The site on this target, an SCP2 domain-containing protein from Sulfobacillus, is a largely helical surface where acidic side chains lie close to arginines, with a few nonpolar and aromatic groups nearby. A binder has to cover these mixed charges and replace the water around them with suitable partners. Here the binder is a 113-residue nanobody.

Target sequence: MAVFESAQALEDVLGNFFERLRSVEQAYLIHQIGGTLEFVFRNPATRIRWIPESPNAPLPFRVAYGSPTDSVLLTFEQDGDTAHRFWLGRVNLQQALARQQVVAHGPLSRAMKLIPHLDTIYPLYREYLQEIGRSDLLEVGR

Starting nanobody: QVQLQESGGGLVQPGGSLRLSCAASGTDLGIYLNGWYRQAPGKERELVASISSEGRTRYAESVEGRFTISRDNVKNTLYLQMNSLKPEDTAMYYCRDEGYRSWGQGTQVTVSS

Structure prediction before any mutation:
């Protein structure tokens, strides 16, 4: 059974989490990517993007949903279940790429610069799930 | 510091309407995703409606067509218009700004004859 039963369920959990990530210090590292980062989900099917804002904006990126109207620089394609496990800190990205559990398109080396900062992010996802009443998701996908 | 103050709850009969308000201070609503959650006795808190920084709204299936979320950025206030209320809508309702990880104290909505 899929962790997220619908595109709306995935967007409500992961999309809202991405909105929270806009306020953490590490969010400014998105400017090192140099363009829009897209997460393409399967099972359920949907798309979420991190779109860099100008340096003068109050936050470094915004979150957008659905099919893109602008160019996308870097795409990660994965199942909803894999994405959930990733943000729980249970997926090694390099292994997932090698095993094609995550498929990347575009300049992947830019995104790899964010990896050393991920271990400060994983606890935030777990705390977030508890705060929104989805503690049931902490045990899924072990 | 960020404070969120919910108001507008109360006791209503089935089929009635209420309008919830959430006044924010210490932050500007609309920079982050804003949402209304509810928690009924013995259940986990659930998302009822959300509105993105770009104004895109989403609703729980159980309330779609009956509830409308809106935000007034000038008044720095989030609203939930609740129509055609059912006993199943009885819960404590909370507003949330996802950027600041804050909850208000909530406002009680009770739908009963």
């Amino acid at each position: 059974m899929a962790v997220f039963e619908s595109a709306q369920a995935l967007e409500d959990v992961l999309g809202n989490f991405f909105e929270r990530l806009r306020s953490v210090e590490q969010a400014y590292l998105i400017h090192q990517i140099g363009g829009t980062l897209e997460f393409v989900f399967r099972n359920p099917a949907t798309r979420i993007r991190w779109i860099p804002e100008s340096p003068n904006a109050p936050l470094p990126f915004r979150v957008a949903y659905g099919s893109p109207t602008d160019s996308v620089l870097l795409t990660f394609e994965q199942d909803g279940d894999t994405a959930h496990r990733f943000w729980l800190g249970r997926v090694n990205l390099q292994q997932a790429l090698a095993r094609q559990q995550v498929v990347a398109h575009g300049p992947l080396s830019r995104a790899m610069k964010l990896i050393p900062h991920l271990d400060t992010i994983y606890p935030l996802y777990r705390e977030y799930l508890q705060e929104i009443g989805r503690s049931d998701l902490l045990e899924v996908g072990r | 510091q960020v404070q969120l103050q919910e108001s507008g709850g109360g006791l209503v009969q089935p089929g009635g309407s209420l309008r919830l308000s959430c006044a924010a201070s210490g932050t500007d609503l609309g920079i982050y995703l804003n949402g209304w959650y509810r928690q009924a006795p013995g259940k986990e808190r659930e998302l009822v409606a959300s509105i993105s920084s770009e104004g895109r709204t989403r609703y729980a299936e159980s309330v779609e067509g009956r509830f409308t979320i809106s935000r007034d950025n000038v008044k720095n206030t989030l609203y939930l218009q609740m129509n055609s209320l059912k006993p199943e809508d009885t819960a404590m309702y909370y507003c949330r700004d996802e950027g600041y990880r804050s909850w208000g104290q909530g406002t009680q909505v009770t739908v009963s004859s």

Nothing is measured in a lab: the structures are predicted, and each effect is judged from a model's assessment of the interface. Numbering runs sequentially along each chain, without an antibody scheme. Each variant is compared with the baseline, the best design up to that point.

## Position 58: asparagine

R58→N in CDR2 is predicted to be damaging. The arginine packs against target E11 and forms a salt bridge with it. Asparagine is shorter and neutral, so it probably cannot replace that pairing, and the model finds no reliable binding mode.

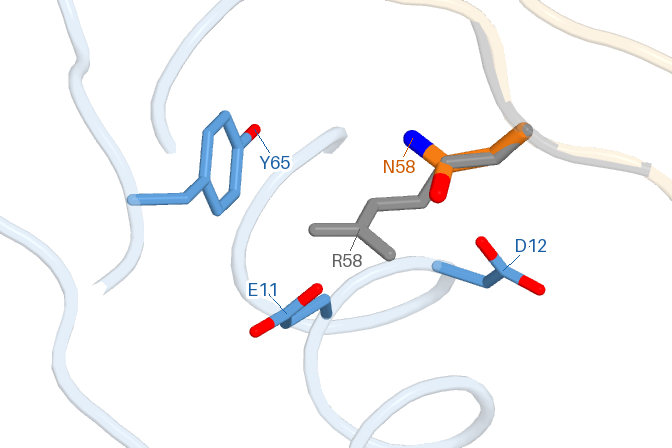
R58→N, overlaid on the baseline pose near target E11, D12 and Y65, with the old side chain gray, the new one orange and target residues blue. Throughout, dashed lines are the polar contacts of just the one model drawn; the text counts only contacts that most of the models share.

## Position 101: tyrosine

R101→Y in CDR3 comes out behind in the prediction. R101 forms salt bridges with target E127 and E131, though it also lies near the positive target R20. The variant's placement is uncertain, but losing the attraction plausibly outweighs relieving the repulsion.

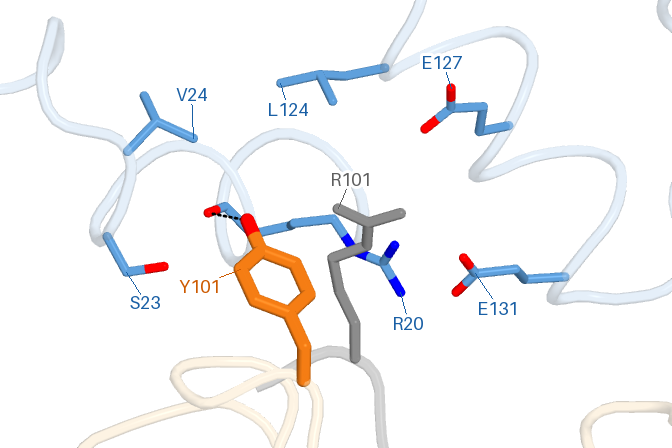
R101→Y beside target R20, E127 and E131.

## Position 32: aspartate

Y32→D in CDR1 is a predicted loss. The tyrosine rests against target S23 and L59, and a small charged group is a poor substitute for a ring beside leucine. That explanation is an inference, since the variant does not dock convincingly.

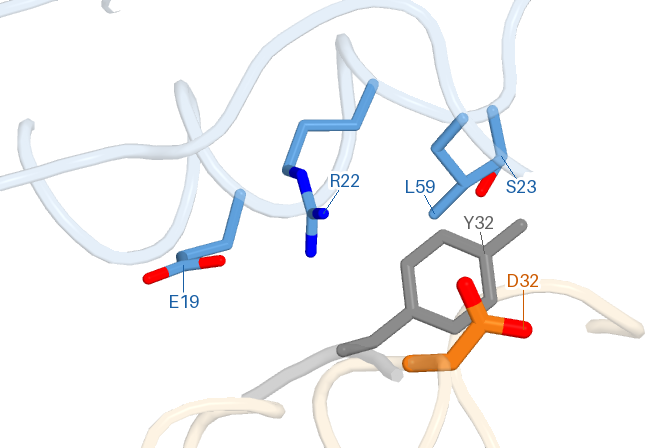
Y32→D near target S23 and L59.

## Position 54: leucine

E54→L in CDR2 is expected to reduce affinity. The glutamate pairs with target R62, a salt bridge that leucine cannot make. This may be the cost, although no dependable pose emerges to confirm it.

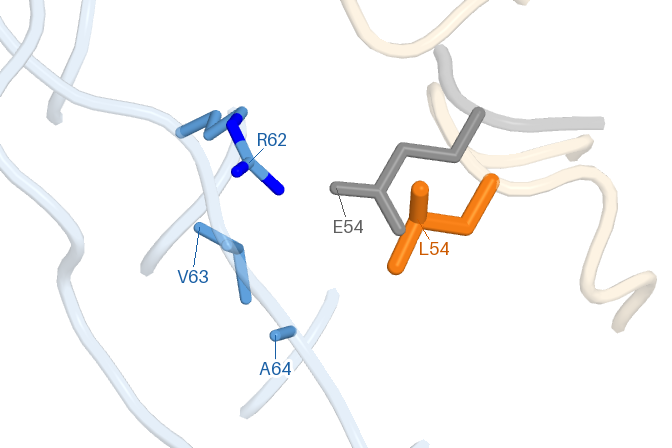
E54→L near target R62, V63 and A64.

## Position 99: aspartate

The prediction puts G99→D in CDR3 behind the baseline. Glycine only grazes target S23, and the variant cannot be placed reliably, so contacts explain little. The loop may need glycine's flexibility or small size.

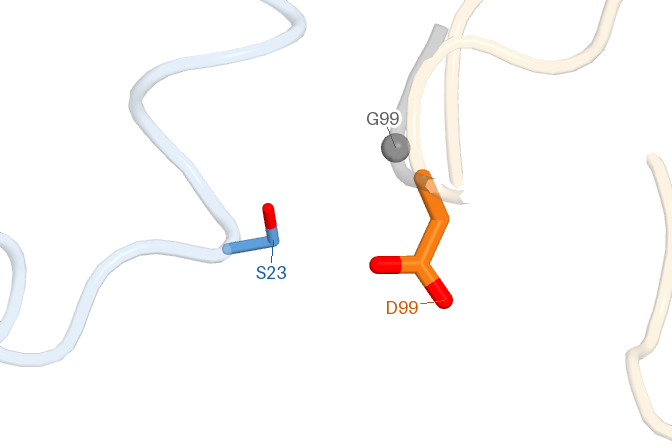
G99→D, overlaid on the baseline pose beside target S23.

## Position 33: tryptophan

L33→W in CDR1 is predicted to be damaging. Leucine lies against target N16 and E19 on a helix. The much larger indole may not fit there, and the modelled complex becomes uncertain.

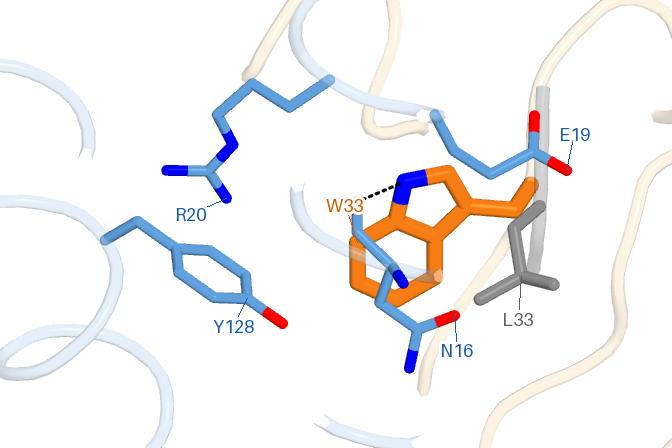
L33→W among target N16, E19, R20 and Y128.

## Position 52: lysine

S52→K in CDR2 brings a large predicted gain. Serine scarcely reaches target E19. Lysine forms a salt bridge with target D12, hydrogen bonds to target N16 and the backbone of target E11, and packs along target Y65. Its length and positive tip appear well suited to this oxygen-rich patch.

Nearby, binder S53 gains hydrogen bonds to target E19 and binder E54 settles against target Y65, while binder Y32 loses contact with target S23. This variant becomes the baseline.

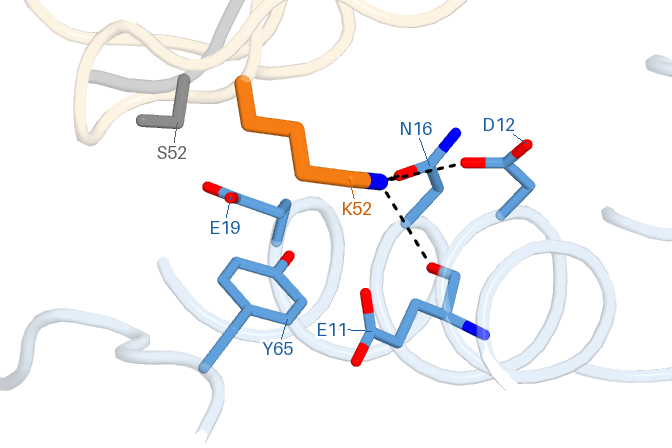
S52→K with target E11, D12, N16, E19 and Y65.

## Position 59: arginine

Y59→R in CDR2 comes out ahead in the prediction. Both residues hydrogen bond to target Q8 through their backbone, so the contacts do not explain the improvement. R59 is carried forward with K52.

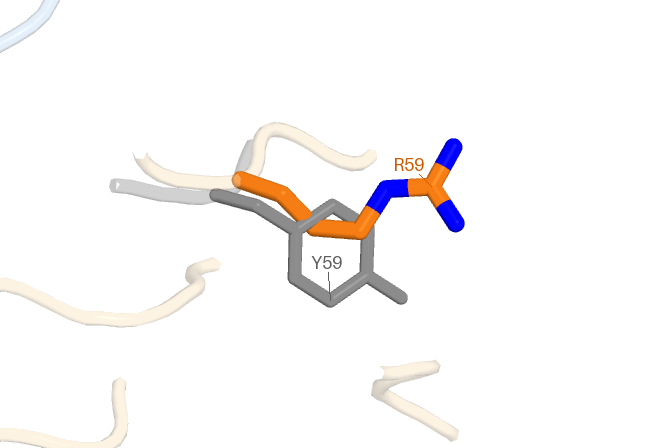
Y59→R, with no target residue close enough to be drawn.

## Position 52: asparagine

K52→N is expected to reduce affinity sharply. Asparagine hydrogen bonds to target E19 but gives up lysine's contacts with target E11, D12, N16 and Y65. Binder S53 also loses its bonds to target E19, and binder L47 leaves target D12.

New contacts, including a salt bridge from binder E54 to target R62, do not compensate. Like serine, asparagine probably lacks the reach and charge this spot favors.

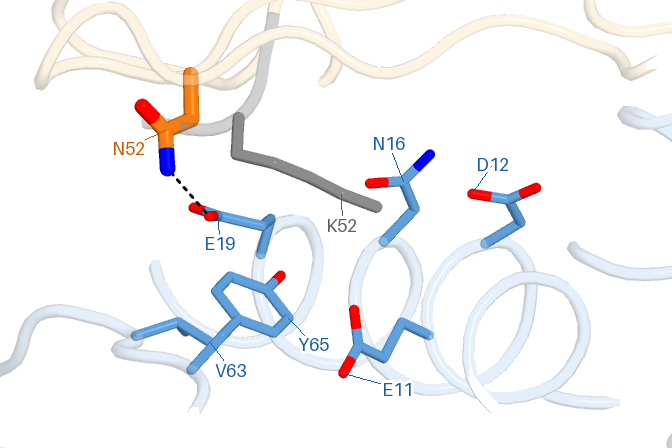
K52→N near target E11, D12, N16, E19 and Y65.

## Position 101: isoleucine

R101→I is a predicted loss. Arginine packs against target R20 and pairs with target E127 and E131, whereas isoleucine makes no lasting contact. Binder E44 also loses a hydrogen bond to target S135. Together with the tyrosine variant, this suggests a need for a long, positive side chain.

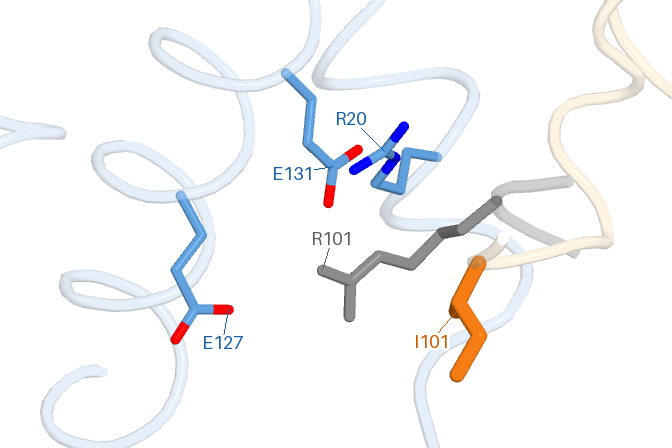
R101→I beside target R20, E127 and E131.

## Position 32: aspartate with K52 and R59

On the current baseline, Y32→D is predicted to be severely damaging. The ring here lies against target S23 and L59, and replacing it again leaves no trustworthy pose. The CDR2 replacements apparently do not make this packing dispensable.

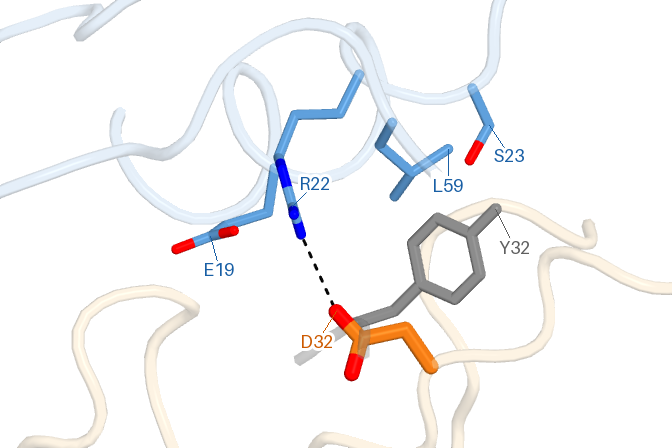
Y32→D near target E19, R22, S23 and L59.

## Position 33: glutamine

L33→Q falls far behind in the prediction. Although leucine's neighbors, target N16 and E19, are polar, a polar replacement leaves the binding mode unresolved. Given the tryptophan result too, the position seems to favor leucine's compact, nonpolar shape.

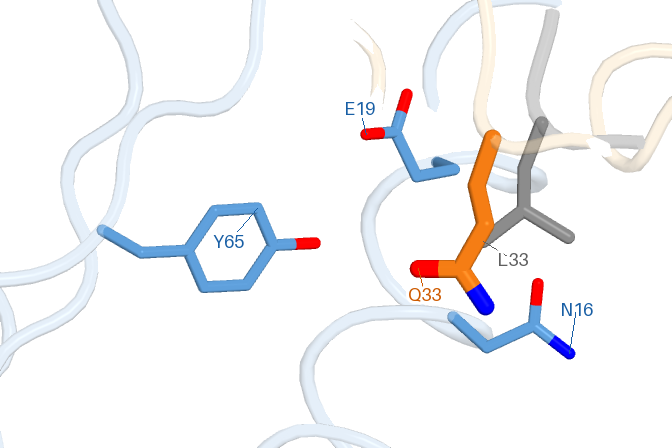
L33→Q near target N16, E19 and Y65.

## Position 53: aspartate

S53→D in CDR2 gives a large predicted loss. Serine hydrogen bonds to target E19 through both backbone and side chain. Aspartate would exchange the hydroxyl donor for a negative charge facing that glutamate, a likely reason the model cannot settle on a pose.

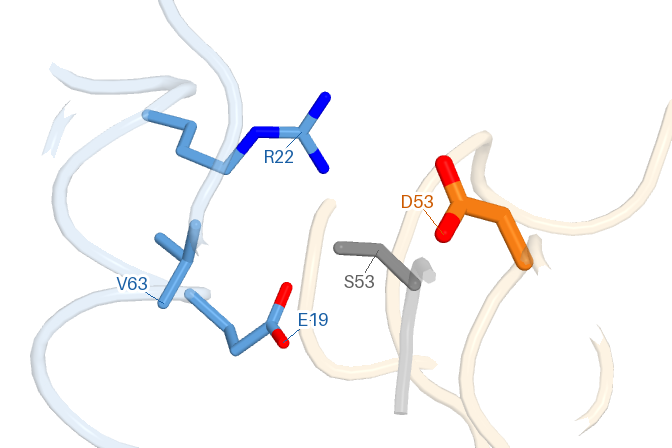
S53→D, overlaid on the baseline pose near target E19, R22 and V63.

## Position 96: glutamine

R96→Q in CDR3 is predicted to be advantageous. Arginine forms a salt bridge with target E131 but sits close to target R20. Neutral glutamine gives up the bridge and only brushes that target arginine.

Binder W103 now hydrogen bonds to target E131, binder E98 packs against target R20, and binder S53 gains a bond to target R22, while binder E54 loses one to the backbone of target Y65. Easing the crowding of positive charges may be the benefit, with the target glutamate still finding a partner. Q96 joins the baseline.

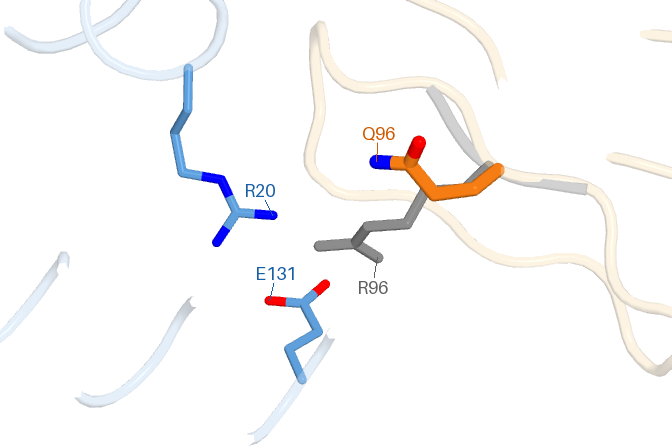
R96→Q beside target R20 and E131.

## Position 54: serine

E54→S is expected to weaken binding greatly. In this baseline the glutamate packs against target Y65, which serine may be too short to do, and the variant's pose is unreliable. Since leucine also loses, and the salt bridge to target R62 is absent here, neither bulk nor that bridge alone explains the preference for glutamate.

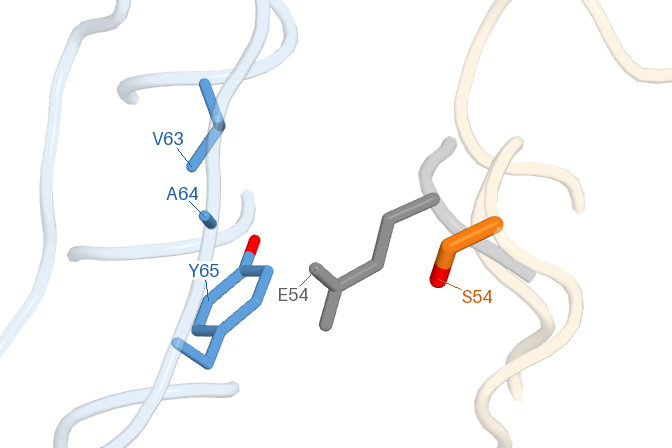
E54→S, overlaid on the baseline pose near target V63, A64 and Y65.

## The resulting design

The best design combines S52→K, Y59→R and R96→Q. It comes out far ahead of the starting nanobody in the prediction, with a confidently modelled interface.

Final nanobody: QVQLQESGGGLVQPGGSLRLSCAASGTDLGIYLNGWYRQAPGKERELVASIKSEGRTRRAESVEGRFTISRDNVKNTLYLQMNSLKPEDTAMYYCQDEGYRSWGQGTQVTVSS

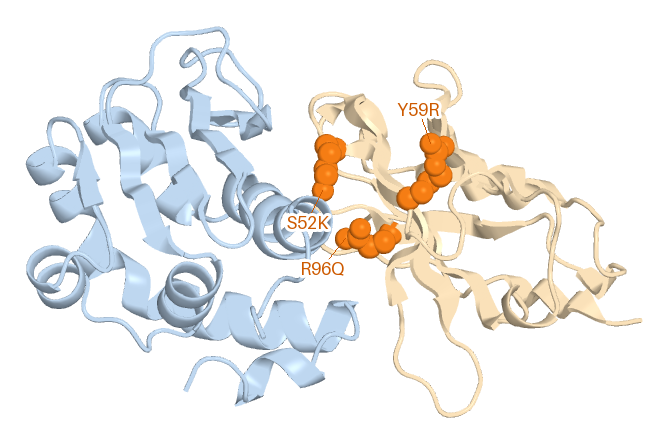
The final complex, with the target pale blue, the binder pale orange and the side chains that differ from the start as orange spheres.

## What the target asks of a binder

The predictions favor long, positive side chains directed at the target's acidic patches: binder K52 at D12, binder R58 at E11 and binder R101 at E127. Near target R20 they favor a neutral glutamine at binder position 96, alongside the salt bridge from binder E98. They also prefer arginine to tyrosine at binder position 59, for reasons the contacts leave open.

Around these charges, the modelled interface relies on close fit. Binder Y32 supplies a ring against target L59, binder L33 a compact nonpolar group against target N16 and E19, and binder E54 a long side chain against target Y65. Binder S53 offers a small hydrogen bond donor to target E19.

The predictions argue against removing the positive charge at binder positions 52, 58 or 101, introducing aspartate at 32, 53 or 99, making 33 bulkier or polar, and exchanging the glutamate at 54 for leucine or serine.